The target is the Spy/CpxP family protein refolding chaperone from Enterobacterales.

Target sequence: MKNMFKIAMMATVLAFSGVASASNSTETLPQDNLAQQLKLTPEQMKTVKTLREDAEKEISKINTDALTQDAIVQMFHTGVWDDTVAKKQLTAISDIQGQVRYQRAKYLFNVSRVLTTEQKQQLQQMLIEKQLY

Starting binder: SDEEEFRRDFRRFRRIFRRVFREVFSDLSDEEFERRFNRAIDRVERRAREAEENAEPGDDVFRGVQFLKALANAPPRQLVLGIRLLRALLEEQ

This is the structural model for those sequences.
Amino acid sequence: MKNMFKIAMMATVLAFSGVASASNSTETLPQDNLAQQLKLTPEQMKTVKTLREDAEKEISKINTDALTQDAIVQMFHTGVWDDTVAKKQLTAISDIQGQVRYQRAKYLFNVSRVLTTEQKQQLQQMLIEKQLY
Amino acid sequence: SDEEEFRRDFRRFRRIFRRVFREVFSDLSDEEFERRFNRAIDRVERRAREAEENAEPGDDVFRGVQFLKALANAPPRQLVLGIRLLRALLEEQ
């Protein structure tokens, strides 16, 4: 099973989520290689891998039941708009997205704590310039 | 060999992915499900083989950041699919 997470992550990045910049035809995904840009040591990479697994574990616990139906699509089908149901659906989507974003931000913060001063400065610059979270 | 290992891991992944995909898209007819699933799994396999051929040290860190970014920005069904797929893969371990 050692390749399954690699396959799953690549599937998520490449197959399901369109990148808004639409540069996927150029295969530019490695350009944001955090380990290479920060020059992480092998020991740092081992620790960061554990931190990534912790974040993925927390994300796997997120309750997605609120999104099992698309109430807004149903309203287009019926032609009847329900303000309360529509707002509840959109709030649920935003809440789940927020939980994933929280875990990404926390992951990057935890990574920063194992970096040298020079690496931290580079990460801080990347947070601003590349919107990593 | 590396190819045999990849094919073994991909067959396991495909089985899990199909189950989760069916759960998330349970409202599709059998015909529409097969069409969408086959398109999705073919794209996944192609991208996974490209990534395996170009693997570098530290790729796990990079893919973690990209995975979390892509998941957060995914449309609702893909967001659910990604979260449930992650859960199913962790349970397989």

All structures and changes in binding described here are predictions, not measurements.

## Step 1: K69R

K69R leaves predicted affinity about the same, so the starting binder remains the template. In binder helix 3, lysine and arginine both lie against target Arg104, and neither forms a salt bridge.

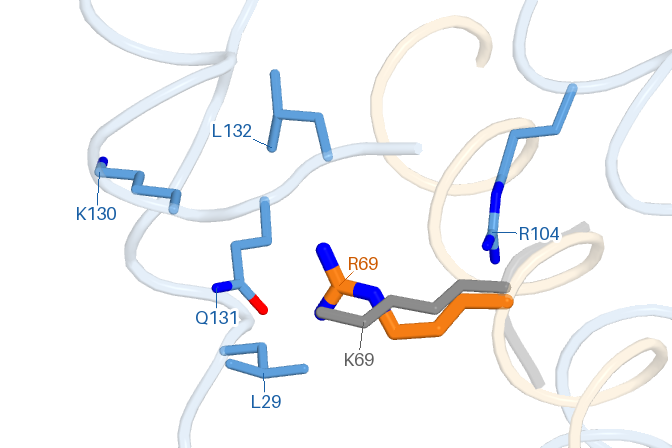
K69R is shown near target Leu29 and Arg104, with the old side chain gray, the new one orange and target residues blue. In every panel, a dashed line is a polar contact in that particular model; the text follows the consensus of the predictions, so the two can differ.

## Step 2: I83T

With I83T, predicted affinity decreases sharply, and the substitution is dropped. Ile83, in binder helix 4, rests on target Ile62 and Thr64. The smaller, more polar threonine may weaken this hydrophobic contact, but the variant cannot be placed reliably on the target.

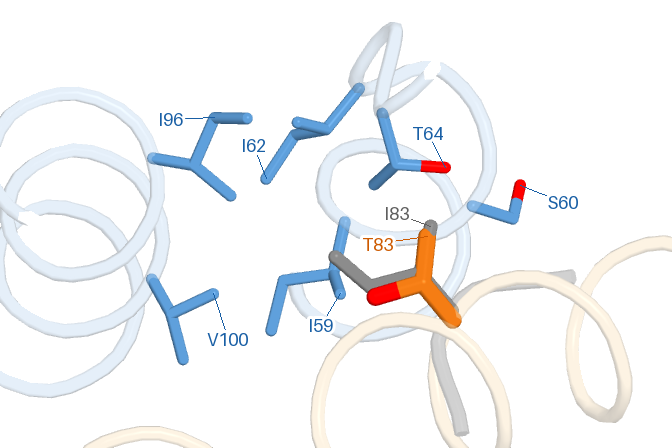
I83T is shown among target Ile59, Ile62, Thr64 and Ile96.

## Step 3: A48L/F62L/K69F/L89F

A48L/F62L/K69F/L89F makes little difference to predicted affinity and is not kept. Binder Leu48 meets target Ile7, Phe69 adds contacts with target Gln31, Leu108 and Leu132, and Phe89 spreads from target Phe5 to Met4 and Ala8. Meanwhile, binder position 62 trades target Leu29 and Asp32 for Asn33, and binder Val61 loses target Leu34 and Val48. Gains and losses may cancel.

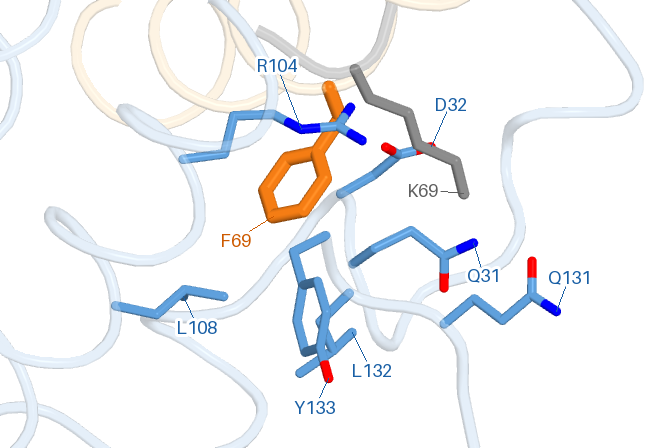
K69F is shown with target Gln31, Arg104, Leu108 and Leu132.

## Step 4: F62D/Q66E

F62D/Q66E increases predicted affinity and becomes the template. In binder helix 3, Phe62 lies on target Leu29 and Asp32, whereas Asp62 touches target Asn33 and hydrogen-bonds to the backbone of Leu34 and Ala35. Binder position 66 moves from target Leu29 to Pro30. A carboxylate suits exposed backbone NH groups, which may explain the gain, although neither substitution is tested alone.

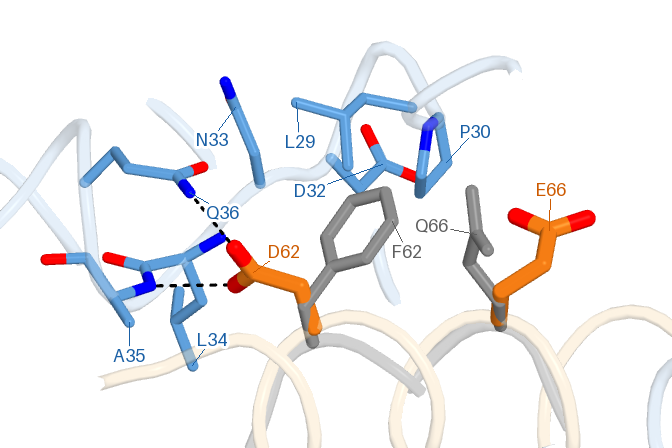
F62D/Q66E is shown beside target Leu29, Pro30 and Asp32 through Gln36.

## Step 5: K69R

On the new template, K69R increases predicted affinity and is carried forward. Binder Arg69 stays against the like-charged target Arg104 but now forms a salt bridge with target Asp32. That bridge is absent in step 1, suggesting that the changes at binder positions 62 and 66 make the aspartate available.

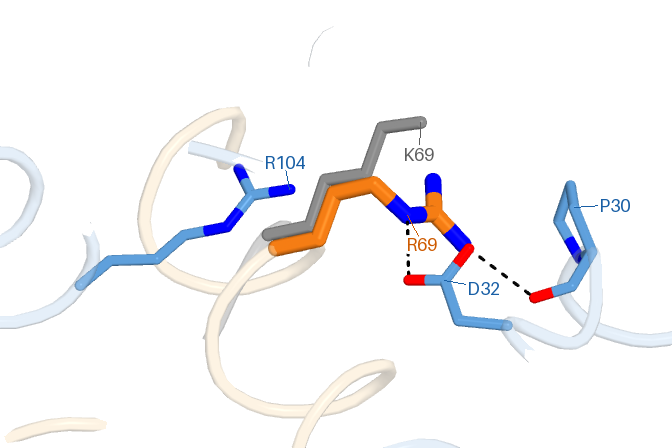
K69R is shown with target Pro30, Asp32 and Arg104.

## Step 6: L85M

After L85M, predicted affinity is essentially unchanged, and the template keeps leucine. Leu85 in binder helix 4 contacts target Met10, while methionine only grazes target Met9. The leucine contact seems to contribute little here.

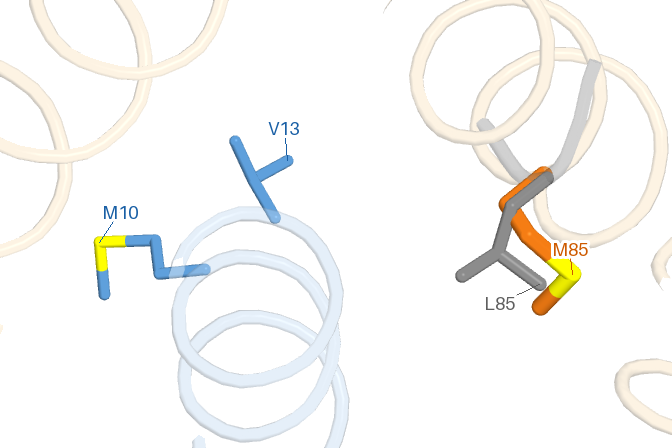
L85M is shown beside target Met10 and Val13.

## Step 7: G64Y

G64Y decreases predicted affinity and is set aside. Gly64 in binder helix 3 scarcely reaches target Ile7 and Arg52. Tyrosine lies against target Arg52, Glu56 and Tyr107, hydrogen-bonding to the backbone of the first two. Yet binder residues 61 to 63 lose contacts, so accommodating the ring may cost more than it returns.

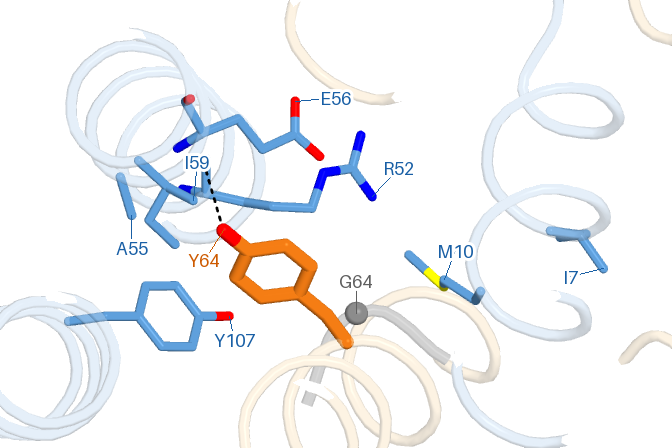
G64Y is shown among target Arg52, Glu56 and Tyr107.

## Step 8: G64L/L81I

G64L/L81I brings a large decrease in predicted affinity, and the template stands. Binder Leu64 presses on target Arg52 and Tyr107, while position 81 in helix 4 exchanges target Val13 for Phe16. The binder shifts, and its Asp62 loses packing against target Ala35. Bulk at position 64 is again a plausible cause, though L81I may share responsibility.

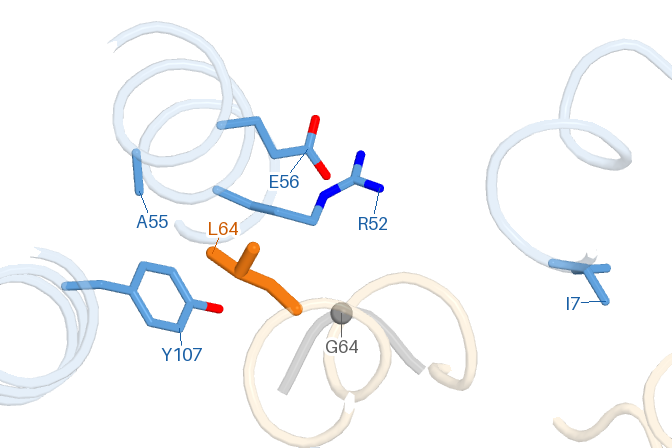
G64L is shown with target Ile7, Arg52 and Tyr107.

## Step 9: G64P

With G64P, predicted affinity decreases, so glycine stays. Proline touches target Met9 and Arg52, but binder Val65 loses target Leu34 and binder Leu68 loses target Tyr107. Proline can distort a helix; more generally, all three replacements suggest that this position has little room for a side chain.

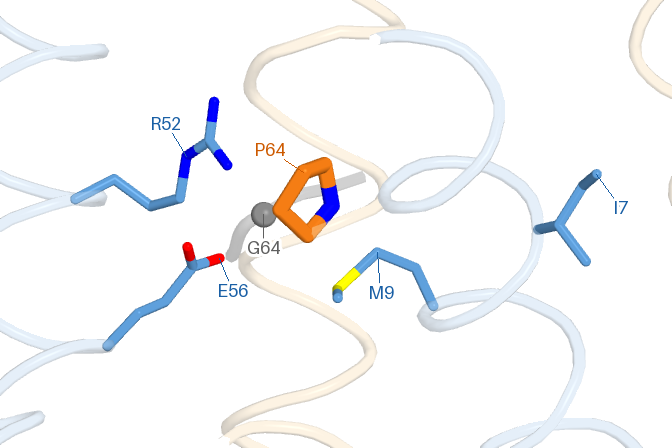
G64P is shown near target Ile7, Met9 and Arg52.

## Step 10: D60E/V61I/V65E/V80E

D60E/V61I/V65E/V80E increases predicted affinity, and all four substitutions enter the template. In binder helix 3, Glu60 forms a salt bridge with target Arg52, which the shorter aspartate only brushes. Ile61 adds target Leu34 to valine's contacts with Ala35, Met45 and Val48. Binder Glu65 gives up valine's contact with target Leu34 and pairs with target Arg104. In helix 4, position 80 keeps target Leu67 and swaps Thr64 for Thr68.

The new bridges and fuller packing plausibly outweigh repulsion from nearby target Glu53 and Asp32, but no single substitution can be credited.

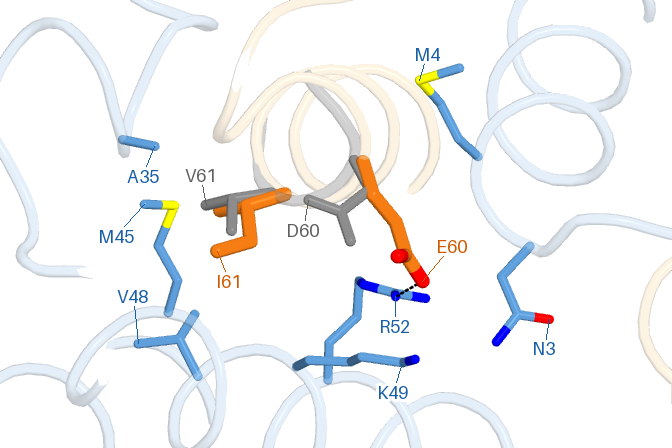
D60E/V61I is shown with target Met45, Val48, Lys49 and Arg52.

## Step 11: D59I/I61W/E65Y/R69W

For D59I/I61W/E65Y/R69W, predicted affinity decreases steeply, and the set is discarded. Binder position 59 loses target Met4. The aromatics find new partners: Trp61 reaches target Leu40 and Val111, Tyr65 target Leu108 and Leu132, and Trp69 target Thr28 and Pro30. However, the salt bridges to target Arg104 and Asp32 disappear and the binder moves. Broader contact apparently cannot replace the original fit and charge pairing.

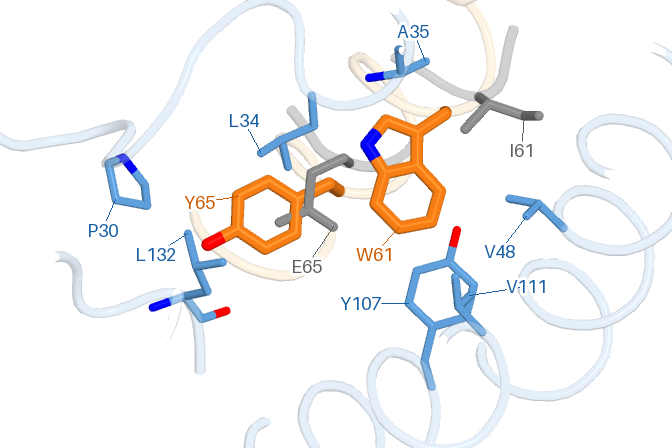
I61W/E65Y is shown among target Leu34, Val48, Tyr107 and Leu132.

## Step 12: V44L/E65V/L68N/R69P

V44L/E65V/L68N/R69P greatly decreases predicted affinity and is not adopted. Binder Val65 and Pro69 cannot form the bridges to target Arg104 and Asp32, and Asn68 loses leucine's packing against target Arg104 and Tyr107. As the binder repositions, its helix 2 residue 44 slides from target Met9, Thr12 and Val13 to Met10, Ala11 and Leu14. Lost charges, lost packing and a proline inside helix 3 could each contribute.

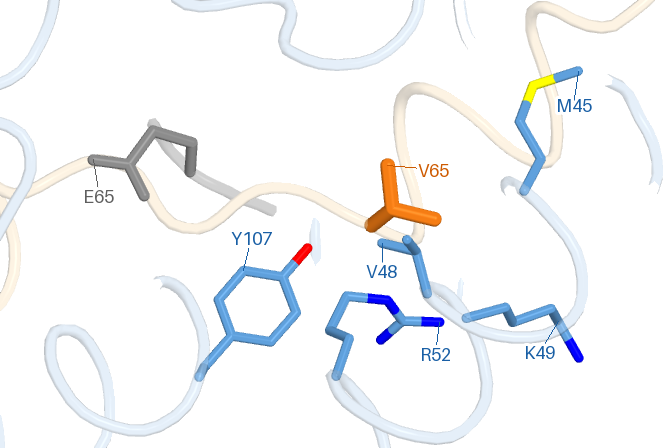
E65V is shown near target Val48 and Tyr107, with the old binder overlaid on the new pose.

## Step 13: A55R/D62L/E66Q/E80V

Under A55R/D62L/E66Q/E80V, predicted affinity decreases, leaving the template as it is. The binder's Leu62 side chain cannot hydrogen-bond to the backbone of target Leu34 and Ala35, and Gln66 loses glutamate's contacts with target Ala11 and Asp32. Binder loop residue 55 remains peripheral, Val80 returns to target Thr64, and the pose changes. Together with step 4, this suggests a preference for acidic residues at 62, 66 or both.

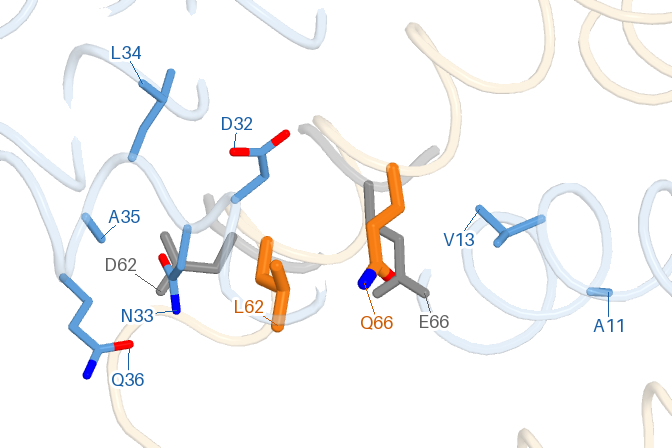
D62L/E66Q is shown beside target Ala11 and Asp32 through Gln36.

## Step 14: R36Y/N73Q/L81Y/R87M

R36Y/N73Q/L81Y/R87M decreases predicted affinity and is not retained. Binder Tyr36 and Tyr81 lose their predecessors' contacts with target Val19 and Val13, respectively, and Gln73 loses a marginal one with target Arg101. Binder Met87 cannot reproduce arginine's hydrogen bonds to the backbone of target Ser60 and Ile62. Any of these losses may matter.

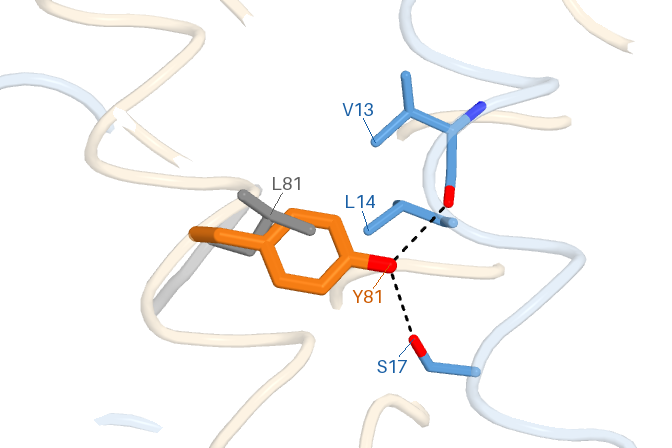
L81Y is shown with target Val13, Leu14 and Ser17.

## Step 15: E5D/E52K/G58A/E60D

With E5D/E52K/G58A/E60D, predicted affinity holds roughly steady, and the template is unchanged. Binder Asp5 gains a salt bridge to target Lys2, Lys52 settles against target Phe5, and Ala58 stays at the margin. Binder Asp60 preserves the bridge to target Arg52, suggesting that either acid can serve there.

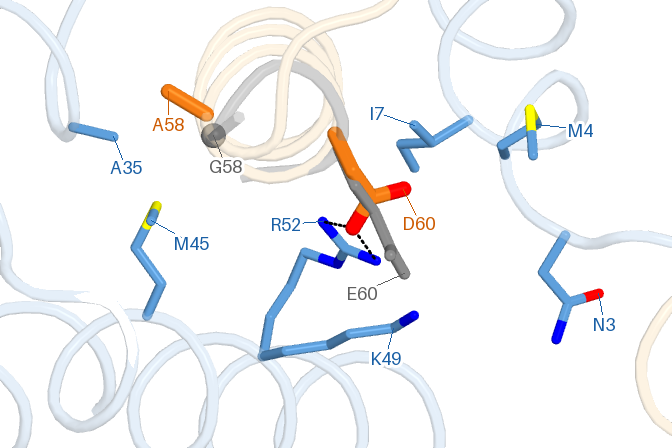
G58A/E60D is shown near target Ala35, Met45 and Arg52.

## Step 16: F10L

F10L decreases predicted affinity, so phenylalanine is retained. Phe10 in binder helix 1 hardly touches target Met9, whereas leucine contacts target Ile7. The binder shifts, however, and its Phe13 and Phe17 both lose target Val13. The larger ring may act indirectly, by holding helix 1 in position.

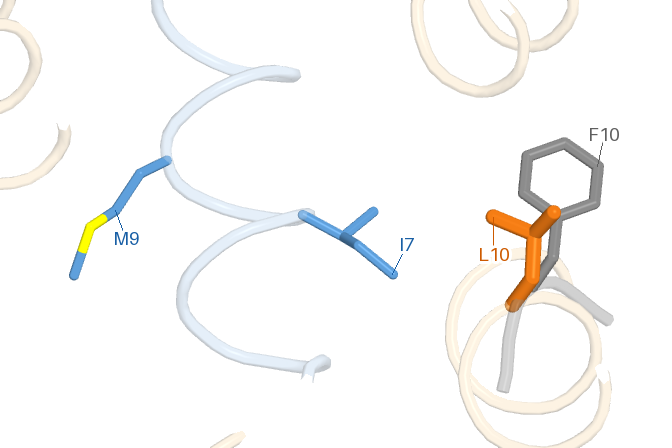
F10L is shown beside target Ile7 and Met9.

## The resulting design

The best design is the template from step 10, carrying D60E/V61I/F62D/V65E/Q66E/K69R/V80E. Its predicted affinity is far higher than the starting binder's, and its interface is modelled with confidence.

Final sequence: SDEEEFRRDFRRFRRIFRRVFREVFSDLSDEEFERRFNRAIDRVERRAREAEENAEPGDEIDRGEEFLRALANAPPRQLELGIRLLRALLEEQ

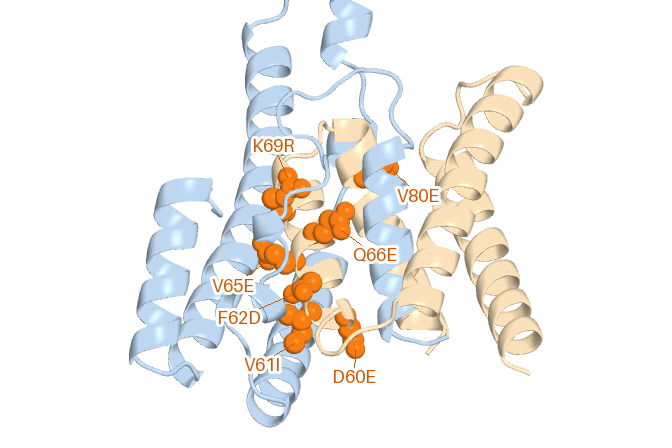
The final complex is shown with the target pale blue, the binder pale orange and side chains that differ from the start as orange spheres.

## What the target wants

In binder helix 3, the predictions favor well-placed charges: an acid at 60 for target Arg52, aspartate at 62 for the backbone of target Leu34 and Ala35, glutamate at 65 for target Arg104, and, alongside Asp62 and Glu66, arginine at 69 for target Asp32. Aliphatic side chains at 61 and 68 supply packing among them. Most of these preferences are inferred from grouped substitutions.

In helix 4, the favored designs keep hydrophobic Ile83 near target Thr64, Leu81 on target Val13, and Arg87 donating hydrogen bonds to the target backbone. In helix 1 they keep Phe10, with Phe13 and Phe17 against the target's hydrophobic N-terminal segment.

The predictions argue against replacing binder Gly64, putting proline in helix 3, placing threonine at 83, or trading the salt bridges at 65 and 69 for aromatic bulk.